Target, Rhodanese-like domain-containing protein: MMLKSLQERVAEAKRHCTCLSVEEAERLVRETPGVILLDVREPGEHQMDAVQGFINIPRGVLEMKLPELCPHPDHPILMHCATGGRAALSAEALKAMGYRNVHIIDATFDALKARWGQADDGQD

Starting nanobody, numbered sequentially along the chain: EVQLVESGGGLVQPGGSLRLSCAASGFTSDDPFYIGWVRRAPGKGEELVARILPVIDDTYYADSVKGRFTISADISKNTAYLQMNSLRVEDTAVYYCARQDVFGYFPYDWDIWGQGTLVTVSS

Predicted complex (target, then binder):
Amino acid sequence: MMLKSLQERVAEAKRHCTCLSVEEAERLVRETPGVILLDVREPGEHQMDAVQGFINIPRGVLEMKLPELCPHPDHPILMHCATGGRAALSAEALKAMGYRNVHIIDATFDALKARWGQADDGQD
Amino acid sequence: EVQLVESGGGLVQPGGSLRLSCAASGFTSDDPFYIGWVRRAPGKGEELVARILPVIDDTYYADSVKGRFTISADISKNTAYLQMNSLRVEDTAVYYCARQDVFGYFPYDWDIWGQGTLVTVSS
Repeated sequence: MMLKSLQERVAEAKRHCTCLSVEEAERLVRETPGVILLDVREPGEHQMDAVQGFINIPRGVLEMKLPELCPHPDHPILMHCATGGRAALSAEALKAMGYRNVHIIDATFDALKARWGQADDGQD
Repeated sequence: EVQLVESGGGLVQPGGSLRLSCAASGFTSDDPFYIGWVRRAPGKGEELVARILPVIDDTYYADSVKGRFTISADISKNTAYLQMNSLRVEDTAVYYCARQDVFGYFPYDWDIWGQGTLVTVSS
């Protein structure tokens, strides 16, 4: 049996998760109070540049830390990473744990930042 | 009644240090919360200086203070701290502590504010 490529694994994960465009993600956040916004990139990536409002929980420790923040299986969660791949794999892992309301932003960080980085003040 | 009380402000020379404290009282919820420091300098708008989510120790710092300021929290004392090192004249401002419940509000829409503590950096 040959190893599956990263591209195959990500495509499979995306077929089983709720994948949103940047505009759809904005609508979700606007319409859903208390949605948990996660950046699953490594801490160095988040420290270099981040979208305001996203909490950094790196993919490698996501299953360990997320239940400490949110032990509620139906609570809405929205995740991004650099290109959508790590977010898709993260969503697959969270669904395997029993999280039922998980969404990813299927877009690059640059596209997300260009859209959401237009906040009109530094509040929050 | 929910209250946030800041302390630790004062007059300090450039290059000096101060430690601000924010003591919280009157909360009855076990929900996770953000706590942060927002500053307002004369003639300038508000700037989020630092924020912590203590339950997972997630922190954010404004670019203007990265490497100089450190936010921390002691959940057992319901207190957050802002250690401010290598202070500059442009750090002069009133520093407000703020708090937000994670589950009940839009992210970073601060629900509860303290009254502020003045930090003056001057030679």

All structures here are modeled, and every effect on binding is predicted from them rather than measured.

What do p.Ile56Tyr in CDR2 and p.Tyr108His in CDR3 do to the starting nanobody?

Prediction: Together they are expected to reduce affinity. One mutation adds an aromatic ring and the other makes a ring smaller, but neither design can be placed reliably on the target, so contacts offer no explanation. The starting design remains the current lead.

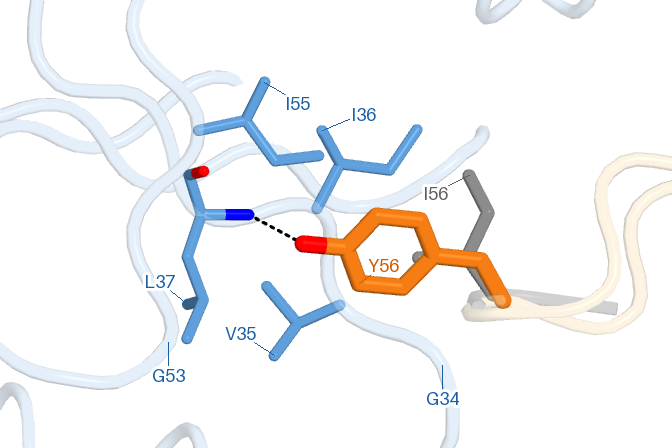
Binder p.Ile56Tyr near target Ile36, Leu37 and Ile55, with the old binder laid onto the new pose, the old side chain gray, the new one orange and target residues blue. These views use one predicted model apiece and draw its polar contacts as dashes; the description keeps to bonds found in a majority of the models.

What happens when CDR3 takes p.Phe103Thr and p.Trp110Arg?

Prediction: Computed affinity falls. Two aromatic side chains give way to a small polar one and a charged one. The binding geometry is uncertain before and after, leaving the cause open, and neither mutation is kept.

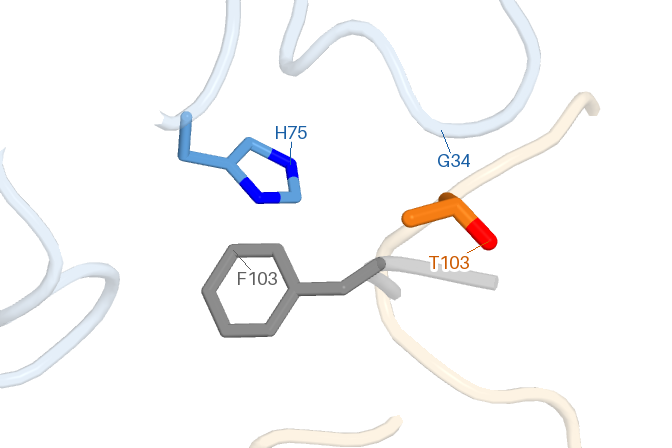
Binder p.Phe103Thr near target Gly34 and His75, with the old binder laid onto the new pose.

How does p.Phe103Leu fare alone?

Prediction: This step is expected to reduce affinity. Leucine keeps the position hydrophobic while giving up the ring, but there is still no dependable model of the complex to show what that changes. The current lead keeps Phe103.

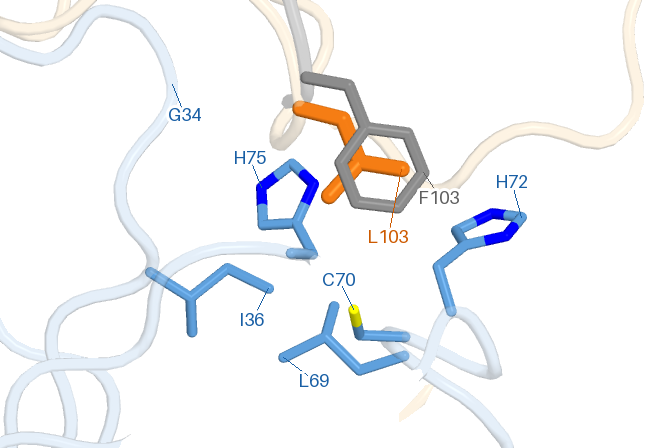
Binder p.Phe103Leu with target Ile36, Cys70, His72 and His75.

What about p.Tyr34Phe in CDR1 with p.Tyr108Arg in CDR3?

Prediction: Modeled affinity rises, and the nanobody now takes a well-defined position. Binder Phe34, lacking the tyrosine hydroxyl, rests against target Ile55, a natural hydrophobic pairing. Binder Arg108 lies along target Leu37 and hydrogen-bonds to the backbone of target Val35, suiting a long side chain with a polar tip. Either mutation or both could be responsible, and the pair becomes the current lead.

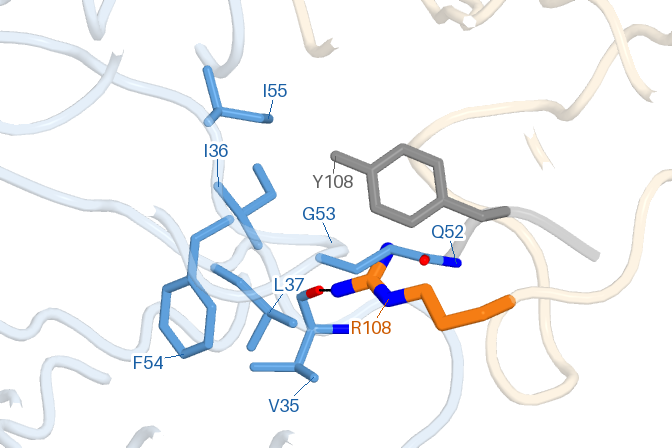
Binder p.Tyr108Arg with target Val35, Leu37 and their neighbors.

What follows from p.Phe103Gln in CDR3?

Prediction: Expected affinity falls sharply. In the current lead, Phe103 nestles among target Ile36, Cys70, His72 and His75; with glutamine, the complex has no reliable arrangement. A polar amide probably suits this partly hydrophobic patch poorly, and Phe103 stays.

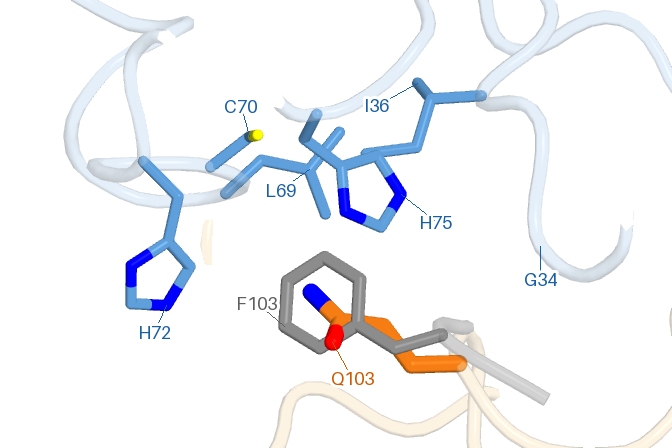
Binder p.Phe103Gln with target Ile36, Cys70, His72 and His75.

How do p.Arg51Asn and p.Thr59Tyr in CDR2 affect binding?

Prediction: They are expected to reduce affinity. Binder Arg51 grazes target Gly53, whereas the shorter Asn51 finds no consistent partner. Binder Tyr59, despite its size, touches target His46 as lightly as threonine does. Elsewhere, binder Ile56 gains contact with target Leu69, while binder Tyr60 loses its packing against target Gln52. That loss may contribute, and the current lead is unchanged.

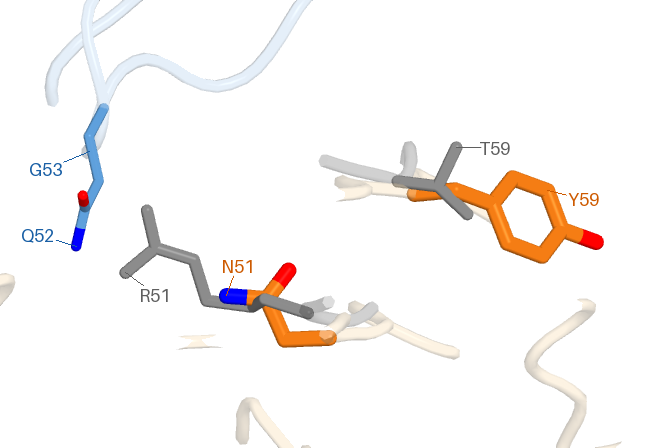
Binder p.Arg51Asn and p.Thr59Tyr with target Gln52 and Gly53.

What if p.Arg51Leu in CDR2 is combined with p.Gly104Ser and p.Tyr105Met in CDR3?

Prediction: Modeled affinity falls steeply. The original residues make only glancing contacts, binder Arg51 with target Gly53, and binder Gly104 and Tyr105 with target Pro33 and Gly34. The variant cannot be placed with confidence. Such light contacts do not explain so large a loss, and all three mutations are dropped.

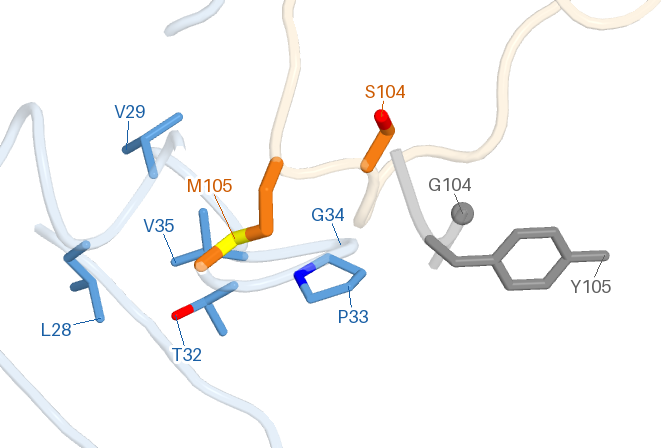
Binder p.Tyr105Met and p.Gly104Ser near target Pro33 and Gly34, with the variant laid onto the earlier design's pose.

What is the effect of p.Thr28Asn in CDR1 with p.Gly104Tyr in CDR3?

Prediction: Expected affinity is essentially unchanged. Binder position 28 has no lasting target contact with either side chain. Binder Gly104 skims target Pro33 and Gly34, and Tyr104 skims only the latter, while binder Phe106 settles against target Pro33. There appears to be room for a ring at 104 but little for it to grip. The current lead stands.

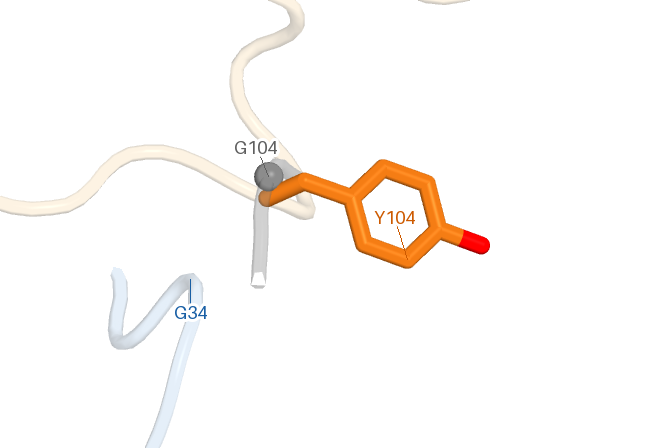
Binder p.Gly104Tyr beside target Gly34.

What does p.Pro32Val do in CDR1?

Prediction: It is expected to reduce affinity. Binder Pro32 sits against target Leu69, which valine scarcely reaches. Other contacts shift as well: binder Val55, Tyr105 and Phe106 gain packing with target Glu68, Thr32 and Leu37, respectively, while binder Leu48, Tyr60 and Val102 lose it with target Gln52, Ala50 and Ile36. Proline's rigid ring may both supply a contact and shape the loop, and it is retained.

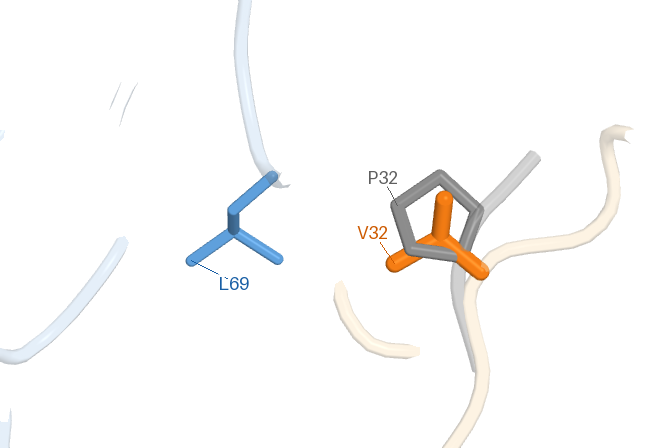
Binder p.Pro32Val beside target Leu69.

How does the nanobody respond to p.Arg51His and p.Leu53Phe in CDR2?

Prediction: Its computed affinity falls by a wide margin. In the current lead, Leu53 fits against target Ile55 and Leu69, and binder Arg51 brushes target Gly53. The variant has no trustworthy placement. A phenyl ring may crowd this spot, although the loss of arginine could also matter. Neither mutation is carried forward.

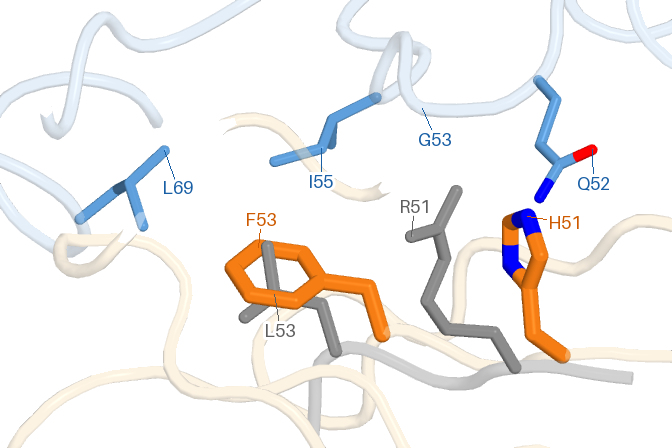
Binder p.Leu53Phe and p.Arg51His with target Gly53, Ile55 and Leu69.

What comes of making p.Phe103Lys, p.Phe106Arg and p.Arg108Gly together in CDR3?

Prediction: This step is expected to reduce affinity. Binder Lys103 keeps the contact with target His75 and forms a backbone-to-backbone hydrogen bond with target Gly34, but gives up target Ile36, Cys70 and His72. Where binder Phe106 only grazes target Pro33, Arg106 leans on target Val29 and hydrogen-bonds to the target backbone at Val29 and Thr32. Binder Gly108 loses arginine's hold on target Val35 and Leu37 and just brushes target Gln52, while binder Tyr105 gains contact with target Gly53. The new interactions apparently do not repay those lost, and the current lead stays.

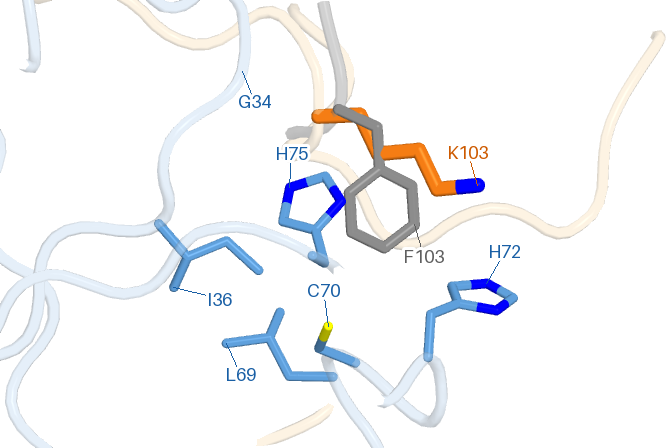
Binder p.Phe103Lys with target Gly34, Ile36, Cys70 and His75.

What changes with p.Val55Leu in CDR2?

Prediction: The mutation is expected to enhance affinity. Binder Val55 hardly reaches Glu68 and Leu69 on a target helix, whereas leucine, one carbon longer, packs against target Leu69. The extra reach plausibly closes a hydrophobic gap. As the only mutation in this step, it can take the credit, and it joins the current lead.

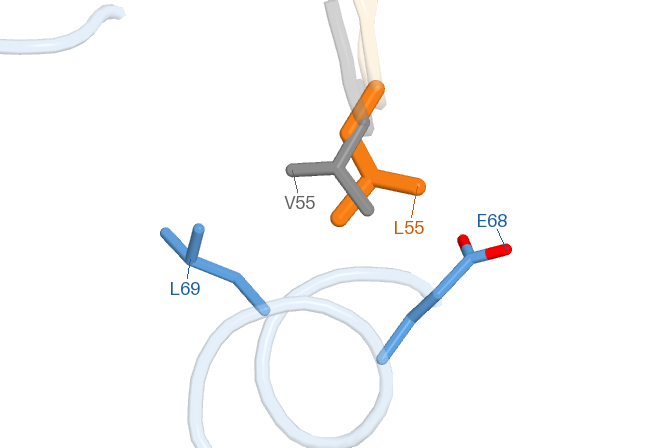
Binder p.Val55Leu with target Glu68 and Leu69.

How do p.Leu53Tyr in CDR2 and p.Tyr105Leu in CDR3 fare together?

Prediction: Modeled affinity falls greatly. Beforehand, binder Leu53 contacts target Ile55 and Leu69, and binder Tyr105 lies against target Pro33; afterward, the binding geometry is unresolved. This again suggests that an aromatic ring is too bulky at binder position 53, though neither ring is tested alone. Both mutations are set aside.

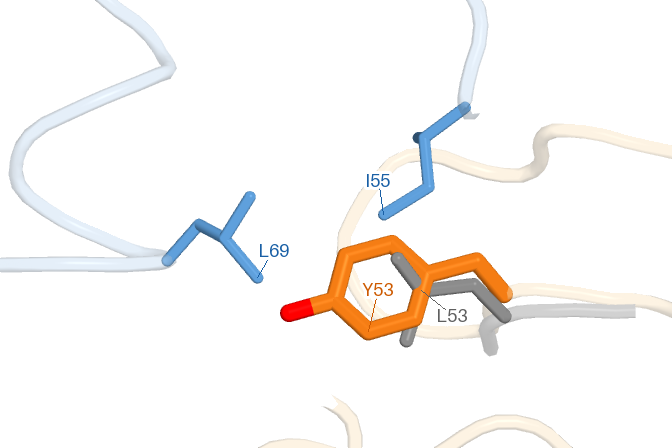
Binder p.Leu53Tyr with target Ile55 and Leu69.

What if CDR2 takes p.Asp58Pro while CDR3 takes p.Phe106Tyr?

Prediction: The pair is expected to reduce affinity substantially. Binder Asp58 lies against target Ile55 and Asn56 and hydrogen-bonds to the latter's backbone, while binder Phe106 rests on target Val29 and Arg30. No reliable complex emerges for the variant. Proline restricts the backbone and has no polar side chain, so it may disrupt that hydrogen bond, but the added hydroxyl at 106 cannot be ruled out. The current lead is kept.

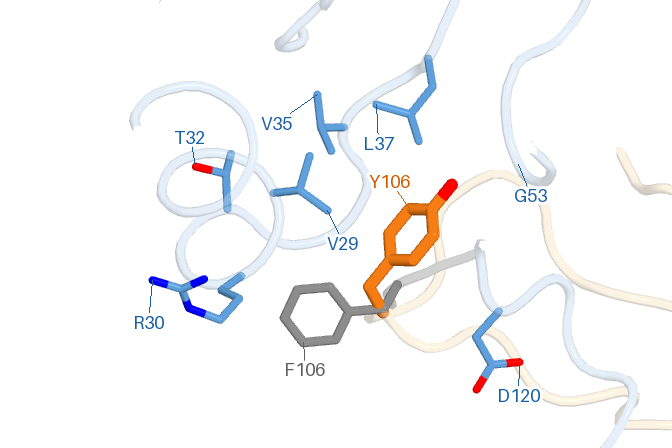
Binder p.Phe106Tyr with target Val29, Arg30 and nearby residues.

What do p.Leu55Asn and p.Asp58Leu in CDR2 do alongside p.Phe106Glu in CDR3?

Prediction: Computed affinity falls far below that of the current lead. Binder Leu55 and Phe106, which cover target Leu69 and the target's Val29 and Arg30, respectively, both turn polar. Binder Asp58, bonded to the backbone of target Asn56, turns nonpolar. Any of these reversals could explain why the variant lacks a settled position, and none is kept.

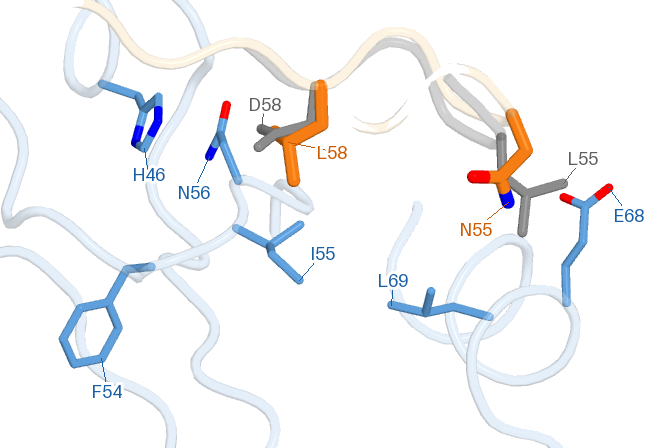
Binder p.Asp58Leu and p.Leu55Asn near target Ile55, Asn56 and Leu69, with the variant laid onto the earlier design's pose.

What happens with p.Leu53Thr in CDR2 plus p.Phe103Leu and p.Phe106Met in CDR3?

Prediction: Expected affinity rises sharply. Binder Thr53 touches target Ile55 and Leu69 more lightly than leucine does. Binder Leu103 keeps target Ile36, Cys70 and His75 but lets go of His72, and binder Met106 lies on target Pro33 instead of Val29 and Arg30.

Around them, binder Arg51 packs against target Gly53, binder Ile56 meets target Leu69, and binder Tyr105 forms a backbone-to-backbone hydrogen bond with target Gly34. Binder Arg51 loses a hydrogen bond to the backbone of target Phe54, and binder Val102 leaves target Leu69. Smaller or more flexible side chains may let the loops seat better. No single mutation can be credited, and since p.Phe103Leu alone lowers predicted affinity in the starting design, its effect may depend on context. All three enter the current lead.

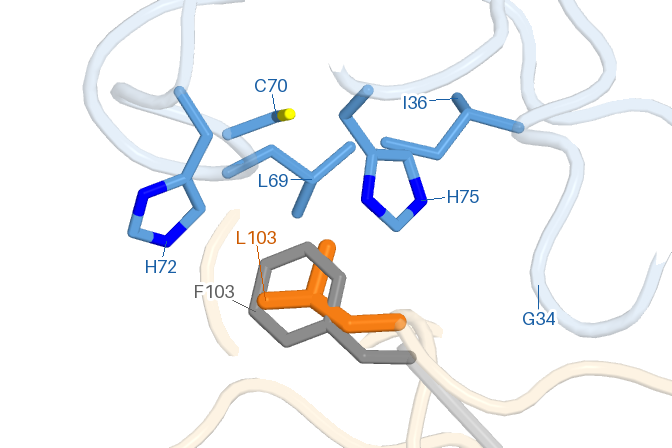
Binder p.Phe103Leu with target Ile36, Cys70, His72 and His75.

How does p.Ile56Tyr in CDR2 work with p.Leu103Tyr and p.Arg108Asn in CDR3?

Prediction: This step is expected to reduce affinity greatly. Binder Tyr56 keeps isoleucine's contacts with target Ile57 and Leu69, adds target Lys65, and hydrogen-bonds to the target backbone at Lys65 and Leu69. Binder Tyr103 also bonds to that Leu69 backbone and retains target Ile36 and His75, but loses Cys70. Binder Arg108, which in the current lead forms a salt bridge with target Asp120, becomes an asparagine that only grazes target Gln52. Binder Leu55 also loses target Glu68. The lost charge pair and packing may outweigh the added hydrogen bonds, and the variant is dropped.

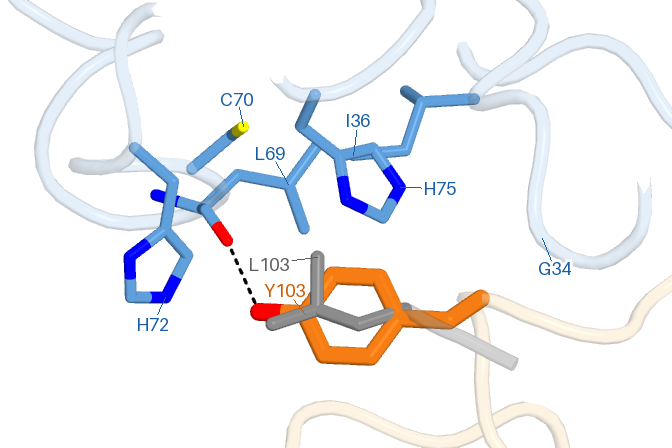
Binder p.Leu103Tyr with target Ile36, Leu69, Cys70 and His75.

What results from p.Arg51Lys in CDR2 and p.Arg108Lys in CDR3?

Prediction: Modeled affinity falls steeply. Binder Arg51 rests on target Gly53 and hydrogen-bonds to its backbone, and binder Arg108 pairs with target Asp120; the lysine variant cannot be positioned reliably. Because charge is preserved, arginine's reach or its flat, hydrogen-bonding guanidinium group probably matters at one or both sites. Both arginines stay.

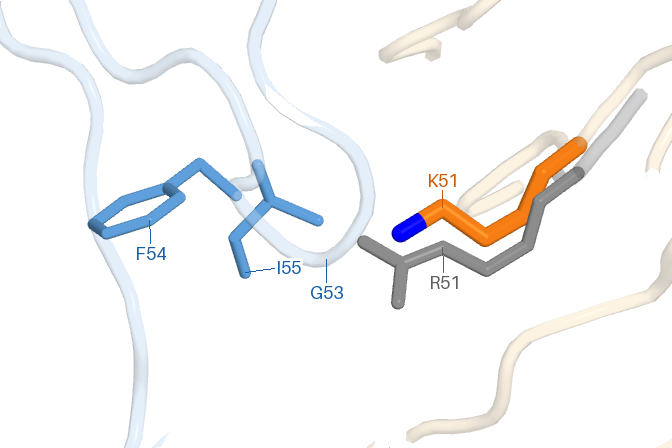
Binder p.Arg51Lys with target Gly53, Phe54 and Ile55.

Which design ranks highest overall?

It carries p.Tyr34Phe, p.Leu53Thr, p.Val55Leu, p.Phe103Leu, p.Phe106Met and p.Tyr108Arg. Its predicted affinity is far above that of the starting nanobody, and its interface is modeled with confidence.

Its sequence: EVQLVESGGGLVQPGGSLRLSCAASGFTSDDPFFIGWVRRAPGKGEELVARITPLIDDTYYADSVKGRFTISADISKNTAYLQMNSLRVEDTAVYYCARQDVLGYMPRDWDIWGQGTLVTVSS

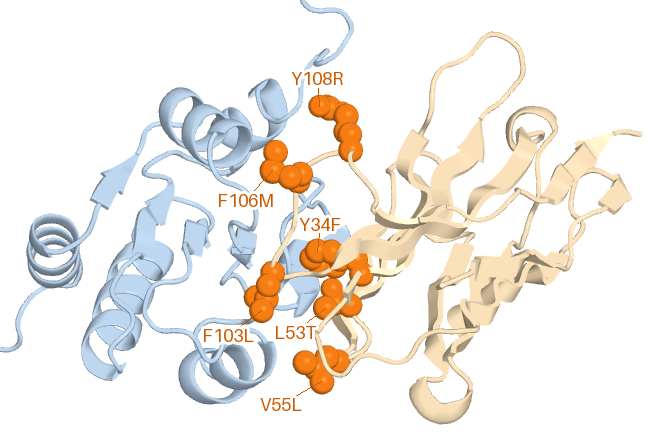
The whole final complex, with the target pale blue, the binder pale orange and side chains that differ from the start as orange spheres.

What does this target want from a binder?

The predictions favor hydrophobic cover for target Ile55, Ile57 and Leu69, supplied by binder Pro32, Phe34, Leu55 and Ile56. Single mutations support proline over valine at 32 and leucine over valine at 55. In CDR3, they favor a nonpolar residue at 103 against target Ile36, Cys70 and His75, with leucine doing well in the company of binder Thr53 and Met106.

The favored polar residues are binder Arg51 and Asp58, bonded to the target backbone at Gly53 and Asn56, and binder Arg108, paired with target Asp120. Backbone hydrogen bonds from binder Thr59 and Tyr105 to target His46 and Gly34 extend the interface, as does binder Tyr60 against target Ala50 and Gln52.

On the binder, the predictions argue against polar side chains at 103, aromatic rings at 53, and replacing Asp58 or either arginine, even with lysine for the arginines. Most of these cautions rest on combined mutations, so they are less certain for any one position. Overall, the models favor close packing with these polar contacts intact over extra hydrogen bonds gained at their expense.